# Weighing mutations in a minibinder for UPF0122 protein HMPREF0863_00769

The target is UPF0122 protein HMPREF0863_00769, from Bacillota.

Target sequence: MIEKTEEMNALLDFYETLLTEKQAEVMKLYYQEDFSLSEIAETLAISRSAVSDHMKRSSLILQEYEKKLHLVQNYETRIKIYDKIKAVGDAEICTLVEELEKLEN

Starting binder: MSMEERLDRLERLAAYAHELAEEATPDNEEILEEAEETLAQMEEVIDEIEDEIAKNSVSLMAKYRFKLLRYAFTRPRSRVERLRAQ

Here is the predicted structure of the unmutated complex.
């Protein structure tokens, strides 16, 4: 599903560095390249059960951090608000919002 | 065409490409051709969006949506490429 892929990739975008390199690689192959568990196991030369374990553990780590930190939710909220302000603000207000947007990277 | 309209089109093409990639088999040429044509259309929209971002000020909301939608392109592309290699 595109929606689930977008959700998981949003979590990866904010929290990938909290995963080990192997965990991140497994998640990217699955969610960004559409590899099956068997294909990932073959590509990385690990057992299929190890792939499954990496997937389950990584998903839990990402979800637990979002439950505590809300980085994805807060970012999505902020960028919606920036657009709403720019839709009604004059040129000076829009310039200030653009400065805030630069801080978001 | 507005950035929002481009992103909406990309999302519709992505949903169709996903359906085609799910149905595709190595020996069903009609589905594979349709998937490849859909992916080619997506590449054109992606190029237009990247060009707009390079030339103009684009909201963070649009850039964020685009970033996430790119995976909706790379996934079916990767799957179709693997099917063609069989």
């Amino acid at each position: 599903m595109i929606e689930k892929t977008e959700e998981m990739n949003a979590l990866l975008d904010f929290y990938e560095t909290l995963l080990t390199e192997k965990q991140a690689e497994v998640m990217k192959l699955y969610y960004q390249e559409d590899f099956s568990l068997s294909e990932i196991a073959e590509t990385l030369a690990i057992s299929r059960s190890a792939v499954s374990d990496h997937m389950k553990r990584s998903s839990l780590i990402l979800q637990e951090y979002e439950k505590k930190l809300h980085l994805v939710q807060n970012y999505e909220t902020r960028i919606k608000i920036y657009d709403k302000i720019k839709a009604v603000g004059d040129a000076e207000i829009c310039t200030l919002v653009e400065e805030l947007e630069k801080l978001e990277n | 065409m507005s950035m929002e309209e481009r992103l909406d089109r990309l999302e519709r093409l992505a949903a169709y490409a996903h359906e085609l990639a799910e149905e595709a088999t190595p020996d069903n040429e009609e589905i594979l051709e349709e998937a490849e044509e859909t992916l080619a259309q997506m590449e054109e929209v992606i190029d237009e969006i990247e060009d707009e971002i390079a030339k103009n000020s684009v909201s963070l909301m649009a850039k964020y949506r685009f970033k996430l939608l790119r995976y909706a392109f790379t996934r079916p592309r990767s799957r179709v490429e693997r099917l063609r290699a069989q």

All structures and shifts in binding described here are computed predictions, and none has been checked by experiment.

## A15F

With the starting binder as the reference, what does a bulky ring at position 15 of helix 1 do?

Result: A15F ranks lower, so the reference stays. Ala15 only grazes the target's Ile2, whereas Phe15 rests against it, joined by the binder's His18. However, the binder's Thr74 and Arg75 lose hydrogen bonds to the target backbone at Gln32 and Tyr31, suggesting that the added bulk disturbs the seating of helix 3.

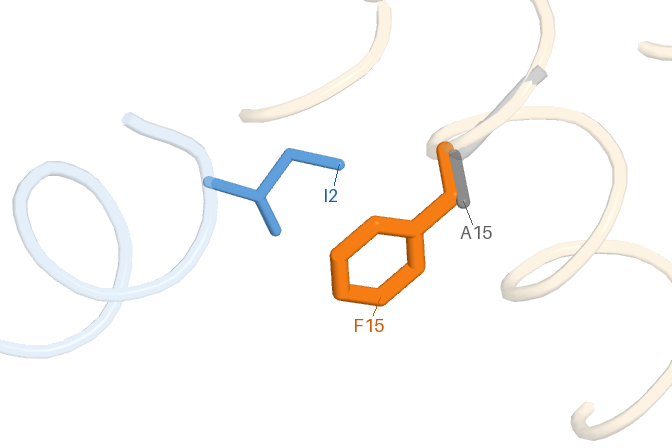
A15F beside target Ile2 (blue), with the old side chain (gray) overlaid on the pose of the new one (orange). Throughout, dashed lines are the polar contacts of just the one model drawn; only those that persist from model to model count as bonds in the text.

## Y64F/L68H/Y71N

What happens when helix 3 loses a hydroxyl at 64 and takes polar residues at 68 and 71?

Result: Predicted binding is far weaker. In the reference, Tyr64 hydrogen-bonds to the target's Glu76, Leu68 covers Asn9 and Ala10, and Tyr71 lies against Asn9 and Gln32. Losing some of these contacts may matter, but the variant cannot be placed reliably and no single mutation can be blamed.

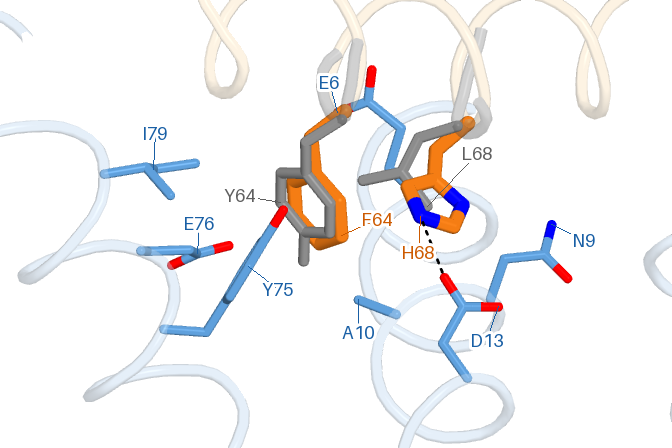
Y64F and L68H near target Asn9, Ala10, Tyr75, Glu76 and Ile79.

## L60E

How does the binder fare with an acid replacing leucine near the start of helix 3?

Result: L60E ranks higher and becomes the reference. Glu60 keeps leucine's contacts with the target's Ile79 and Glu101 but leaves Glu104. Elsewhere, binder Glu11 no longer sits near the like-charged target Glu6, while binder Lys67 loses its salt bridge to Asp13. These mixed changes do not clearly explain the gain.

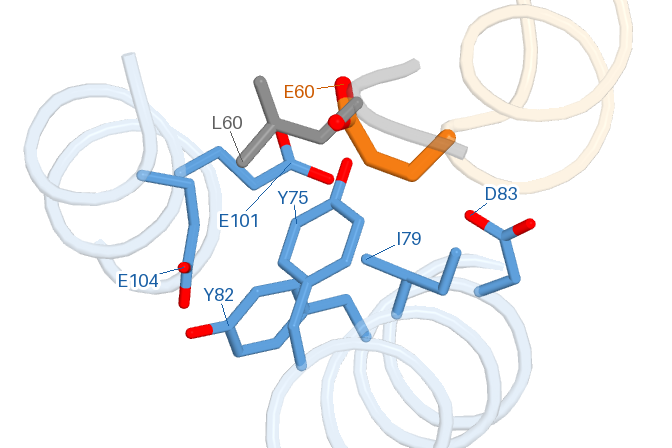
L60E among target Ile79, Glu101 and Glu104.

## E60D/Y64S/R82K

What follows from shortening three side chains along helix 3?

Result: The variant ranks far lower, with no dependable model of the complex. In the reference, Glu60 and Tyr64 both touch the target's Ile79, while Arg82 pairs with Glu39 and hydrogen-bonds to the backbone of Glu33 and Asp34. Serine lacks tyrosine's broad surface and lysine has fewer hydrogen-bond donors than arginine, though Asp60 could also contribute.

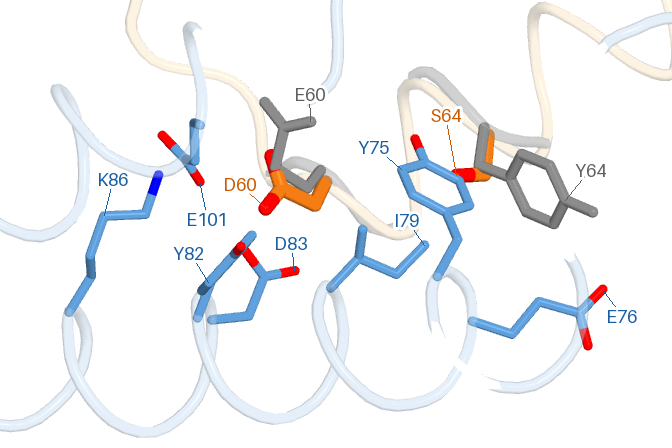
Y64S and E60D laid onto the reference pose, near target Tyr75, Glu76, Ile79 and Glu101.

## R75N/S78K/R79H

Suppose helix 3 trades two arginines for asparagine and histidine, with a lysine between them: how does it rank?

Result: It falls far below the reference. Arg75 and Arg79 both form salt bridges with the target's Asp34, and Ser78 hydrogen-bonds to Glu33. The replacements' contacts are uncertain, but they plausibly dismantle this network despite the charge that lysine supplies.

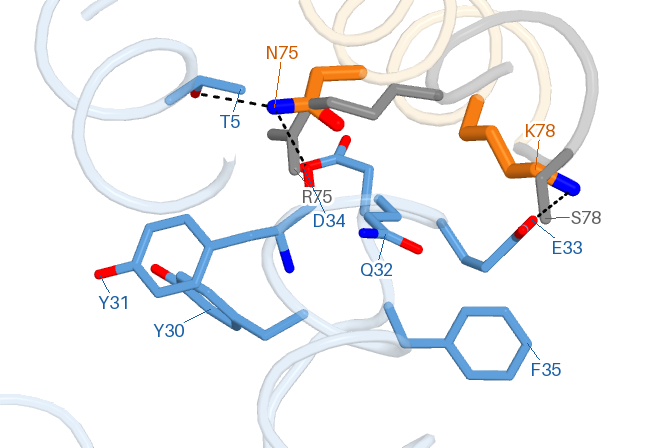
R75N and S78K beside target Tyr31, Gln32, Glu33 and Asp34.

## E60R/L68M/R75F

What comes of reversing the charge at 60, with methionine at 68 and phenylalanine at 75?

Result: Binding is predicted to be much weaker, and no trustworthy pose emerges. In the reference, Glu60 meets the target's Ile79 and Glu101, and Leu68 meets Ala10. Phenylalanine cannot reproduce Arg75's salt bridge or its hydrogen bonds to the target backbone at Tyr30 and Tyr31, which is one possible cause.

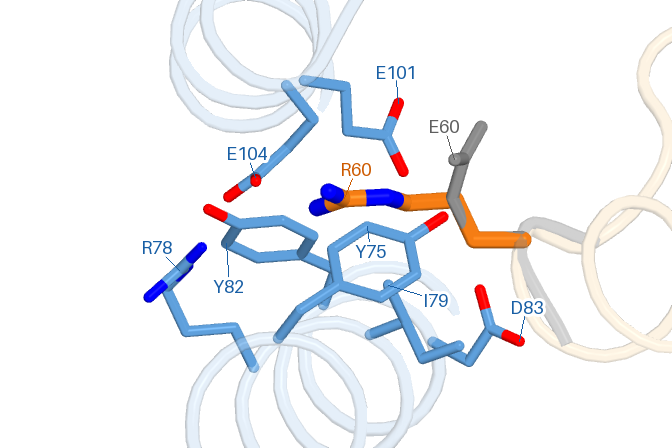
E60R laid onto the reference pose, near target Arg78, Ile79 and Glu101.

## Y64F/Y71N/T74H

How does helix 3 respond to replacing both tyrosines and Thr74?

Result: This combination ranks far lower. The reference's Tyr64, Tyr71 and Thr74 hydrogen-bond to the target's Glu76, Asp13 and Gln32 backbone, respectively. The new arrangement is unresolved. Y64F and Y71N have now shared two large losses, which casts suspicion on the pair without separating them.

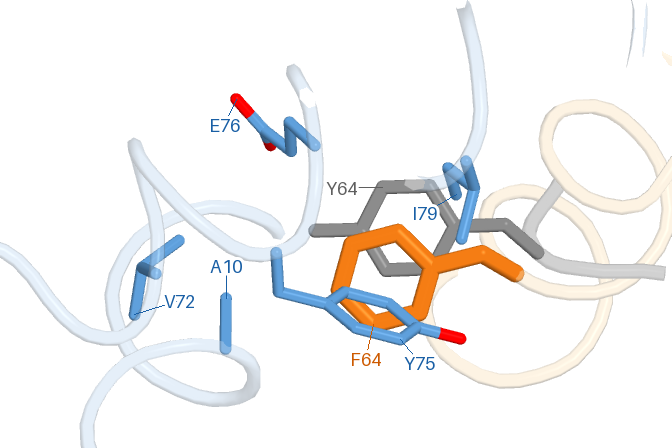
Y64F near target Val72, Tyr75, Glu76 and Ile79.

## S59K/E60H/S78N

What does a loop lysine at 59 bring, alongside histidine and asparagine in helix 3?

Result: Predicted binding weakens greatly. Lys59 leans on the target's Asp83, which serine only brushes, and His60 adds hydrogen bonds to Tyr75, Asp83 and Glu101. Asn78 still bonds to the target's Glu33 but lacks serine's close fit, while binder Tyr71 and Thr74 lose their hydrogen bonds. These losses may outweigh the additions.

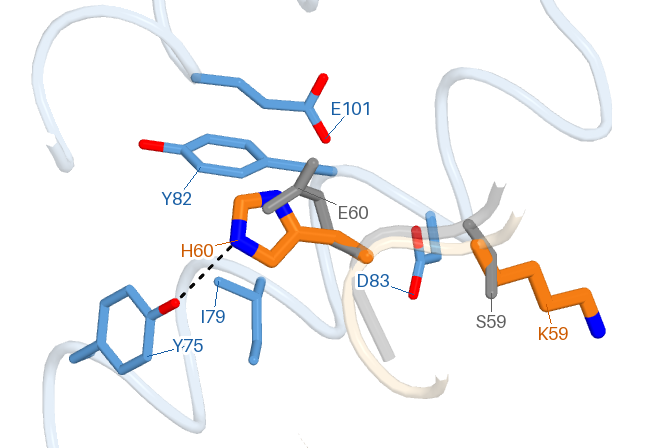
E60H and S59K near target Tyr75, Ile79, Asp83 and Glu101.

## S57Y/E60L/M61S

What if the loop takes a tyrosine at 57, leucine returns to 60, and Met61 shrinks to serine?

Result: Predicted binding is stronger, and this variant becomes the reference. Ser57 has no lasting contact, but Tyr57 hydrogen-bonds to the target's Lys86 and Glu101 and rests on Glu98. Leu60 adds contacts with Tyr75 and Glu104. Ser61 stays against Ile79, exchanging methionine's contact with Lys80 for a hydrogen bond to Asp83. The wider polar footprint may help, but the credit belongs to the set.

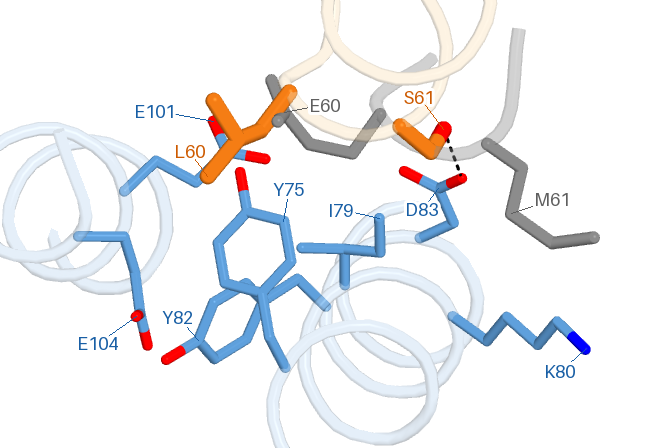
E60L and M61S near target Ile79, Lys80, Asp83 and Glu101.

## H18D/E19T/L68R

How do aspartate and threonine in helix 1 combine with an arginine in helix 3?

Result: The ranking hardly moves, and the reference stays. His18 touches the target's Met1 and Ile2, Asp18 only skims Ile2, and position 19 has no steady partner either way. Arg68 keeps leucine's contact with the target's Ala10, leaves Glu6 and forms a salt bridge with Asp13. Gains and losses may cancel.

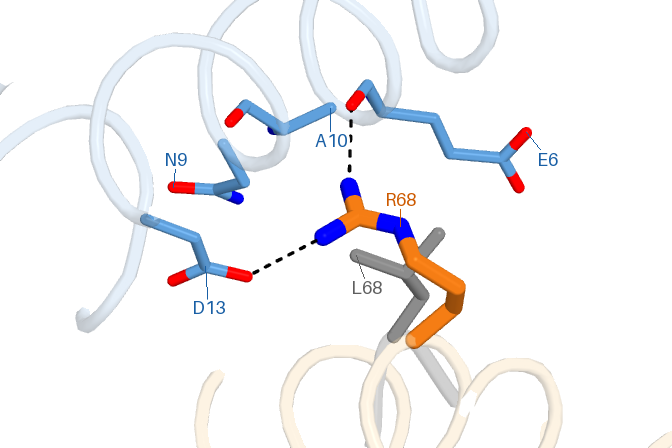
L68R beside target Glu6, Asn9, Ala10 and Asp13.

## N28D

What is the effect of turning a loop amide into an acid?

Result: N28D leaves predicted binding about the same and is not kept. Neither side chain makes a lasting contact with the target, so the added charge probably has little to act on.

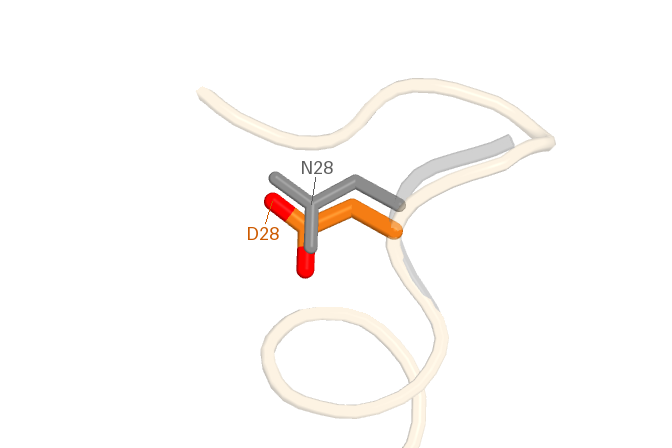
N28D, with no target residue close enough to draw.

## H18R/L60Y/R82K

Where does a variant with arginine at 18, tyrosine at 60 and lysine at 82 rank?

Result: It ranks far lower, and its position on the target is uncertain. The mutations affect His18's contact with the target's Met1 and Ile2, Leu60's fit around Ile79, and Arg82's network around Glu39. Both variants containing R82K fare badly, though neither tests it alone.

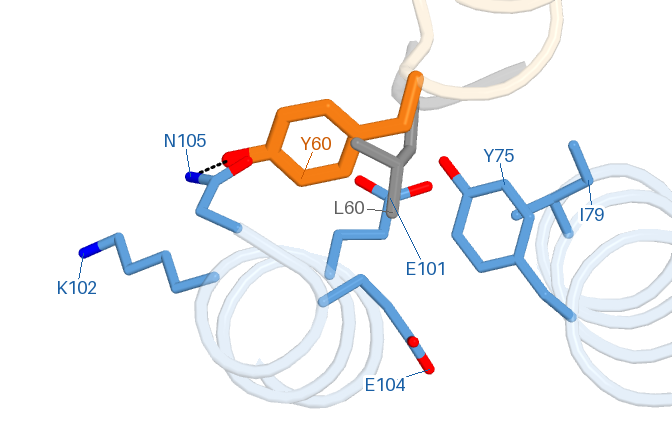
L60Y near target Tyr75, Ile79, Glu101 and Glu104.

## Y71F

What happens when Tyr71 in helix 3 loses only its hydroxyl?

Result: Y71F weakens predicted binding. The ring still lies against the target's Asn9 and Gln32, but its contact and hydrogen bond with Asp13 disappear. Binder Lys67 gains a salt bridge to Asp13, apparently without making up the difference. This isolated change suggests that the hydroxyl itself is useful.

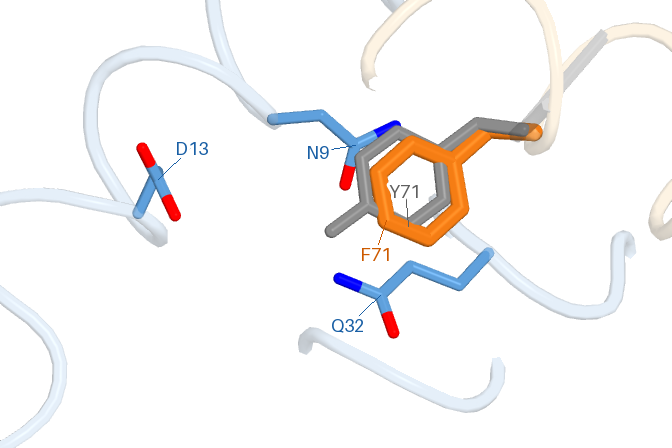
Y71F beside target Asn9, Asp13 and Gln32.

## M1P/R70K/T74N

What do an N-terminal proline and two polar swaps in helix 3 do together?

Result: The variant ranks higher and takes over as the reference. Positions 1 and 70 have no steady target contact before or after. Asn74 keeps threonine's hydrogen bond to the target's Gln32 backbone and adds one to Glu33, while binder Lys67 pairs with Asp13. The amide's longer reach is a plausible explanation, but T74N is not tested alone.

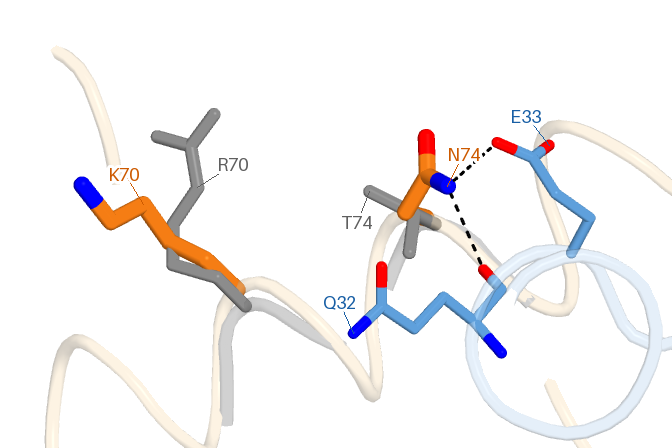
T74N and R70K with target Gln32 and Glu33.

## Y57D/L60F/S61Y

How does an acid at loop position 57 fare with rings at 60 and 61?

Result: Modelled binding is far weaker. Asp57 loses tyrosine's hydrogen bonds to the target's Lys86 and Glu101 and sits near Glu98, where repulsion is likely. Phe60 and Tyr61 still touch Ile79 and bond to Asp83 through their backbones, but binder Tyr71 parts from Asp13. Several of these changes could contribute.

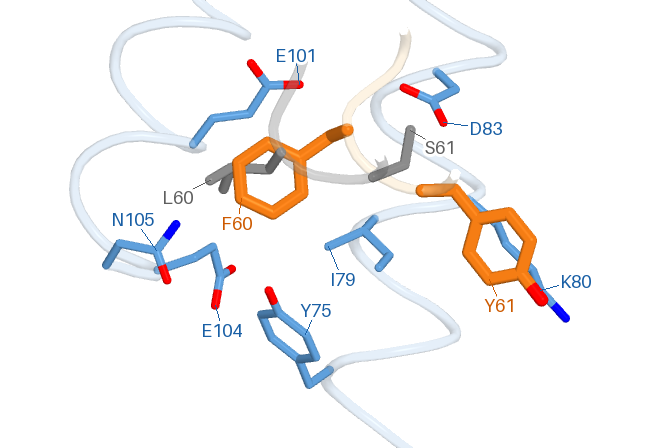
L60F and S61Y near target Tyr75, Ile79, Lys80 and Asp83.

## L60A

What does trimming Leu60 to a methyl group do?

Result: L60A ranks about level with the reference, which is retained. Ala60 still touches the target's Ile79 and Glu101, loses Glu104, and bonds to Glu101 through its backbone. Binder Leu68 also leaves the target's Ala10. A large side chain at 60 seems unnecessary.

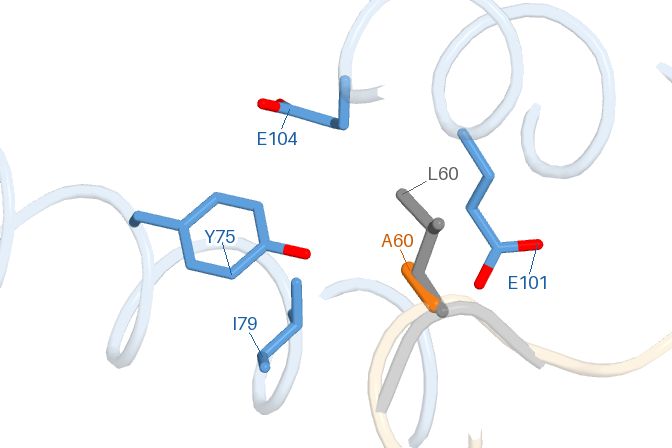
L60A near target Tyr75, Ile79, Glu101 and Glu104.

## R77K

How does swapping one positive residue for another at 77 in helix 3 play out?

Result: Predicted binding is essentially unchanged, so Arg77 stays. It only grazes the target's Glu33, and Lys77 has no steady partner, suggesting there is little to lose here.

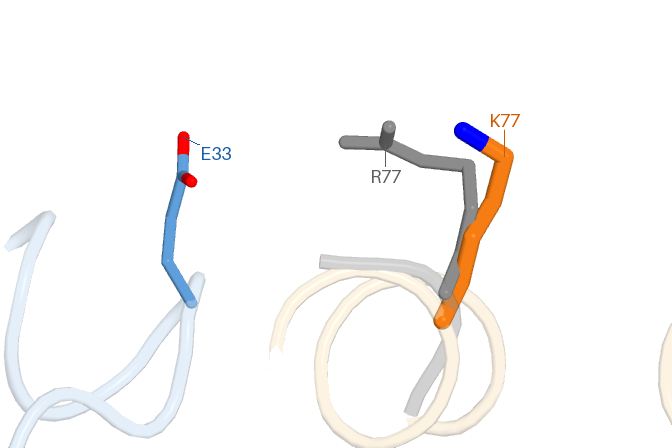
R77K with target Glu33.

## L60I

What follows when Leu60 becomes its differently branched isomer?

Result: L60I earns a similar rank and is not carried forward. Ile60 keeps leucine's contacts, adds the target's Tyr75, and bonds to Glu101 through its backbone, while binder Leu68 again leaves Ala10. As with alanine, the exact shape appears to matter little.

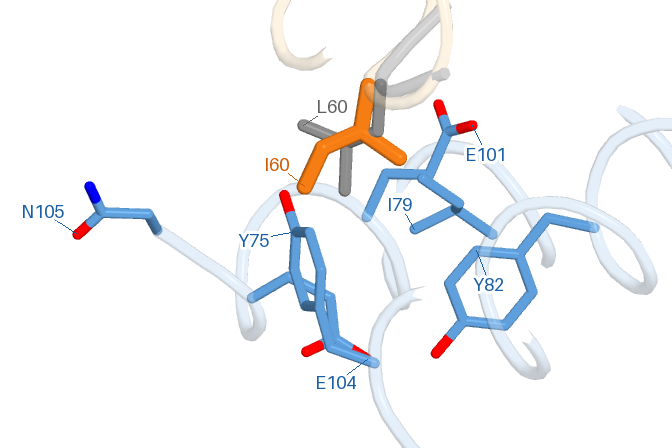
L60I near target Tyr75, Ile79, Glu101 and Glu104.

## What this target wants from a binder

The best design carries M1P/S57Y/M61S/R70K/T74N. It ranks far higher than the start, and its interface is predicted with confidence.

Best design: PSMEERLDRLERLAAYAHELAEEATPDNEEILEEAEETLAQMEEVIDEIEDEIAKNYVSLSAKYRFKLLKYAFNRPRSRVERLRAQ

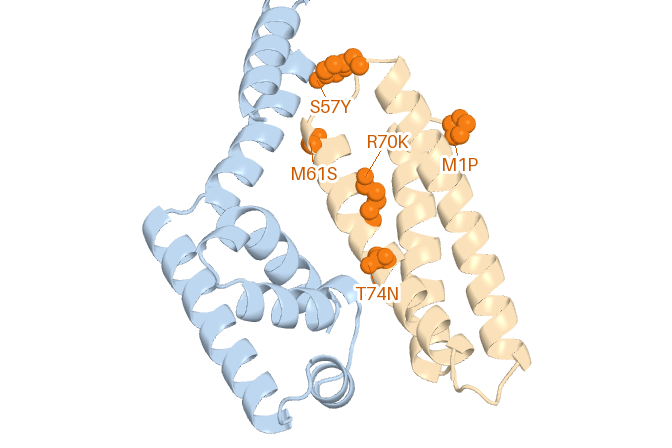
The whole complex, with the target pale blue, the binder pale orange and side chains that differ from the start as orange spheres.

The predictions favor a helix 3 that offers hydrogen-bond donors and positive charge to a largely acidic surface. Arg75, Arg79 and Arg82 pair with the target's Asp34 and Glu39, while the compact, polar Asn74 and Ser78 bond to Glu33. Tyrosines at 64 and 71 combine ring contact with hydrogen bonds to the target's Glu76 and Asp13. Among these positions, only the hydroxyl at 71 is tested in isolation.

Near the start of that helix, the predictions favor Tyr57, Leu60 and Ser61 as a set, facing the target's Ile79, Asp83, Lys86 and Glu101. Position 60 is fairly tolerant: alanine and isoleucine match leucine, and glutamate outranks it in the starting background.

The predictions disfavor phenylalanine at 15 or 71, along with combinations that replace Tyr64 or the salt-bridging arginines, or put an acid at 57 near the target's Glu98. Added contacts at one site are best weighed against the hydrogen bonds lost elsewhere.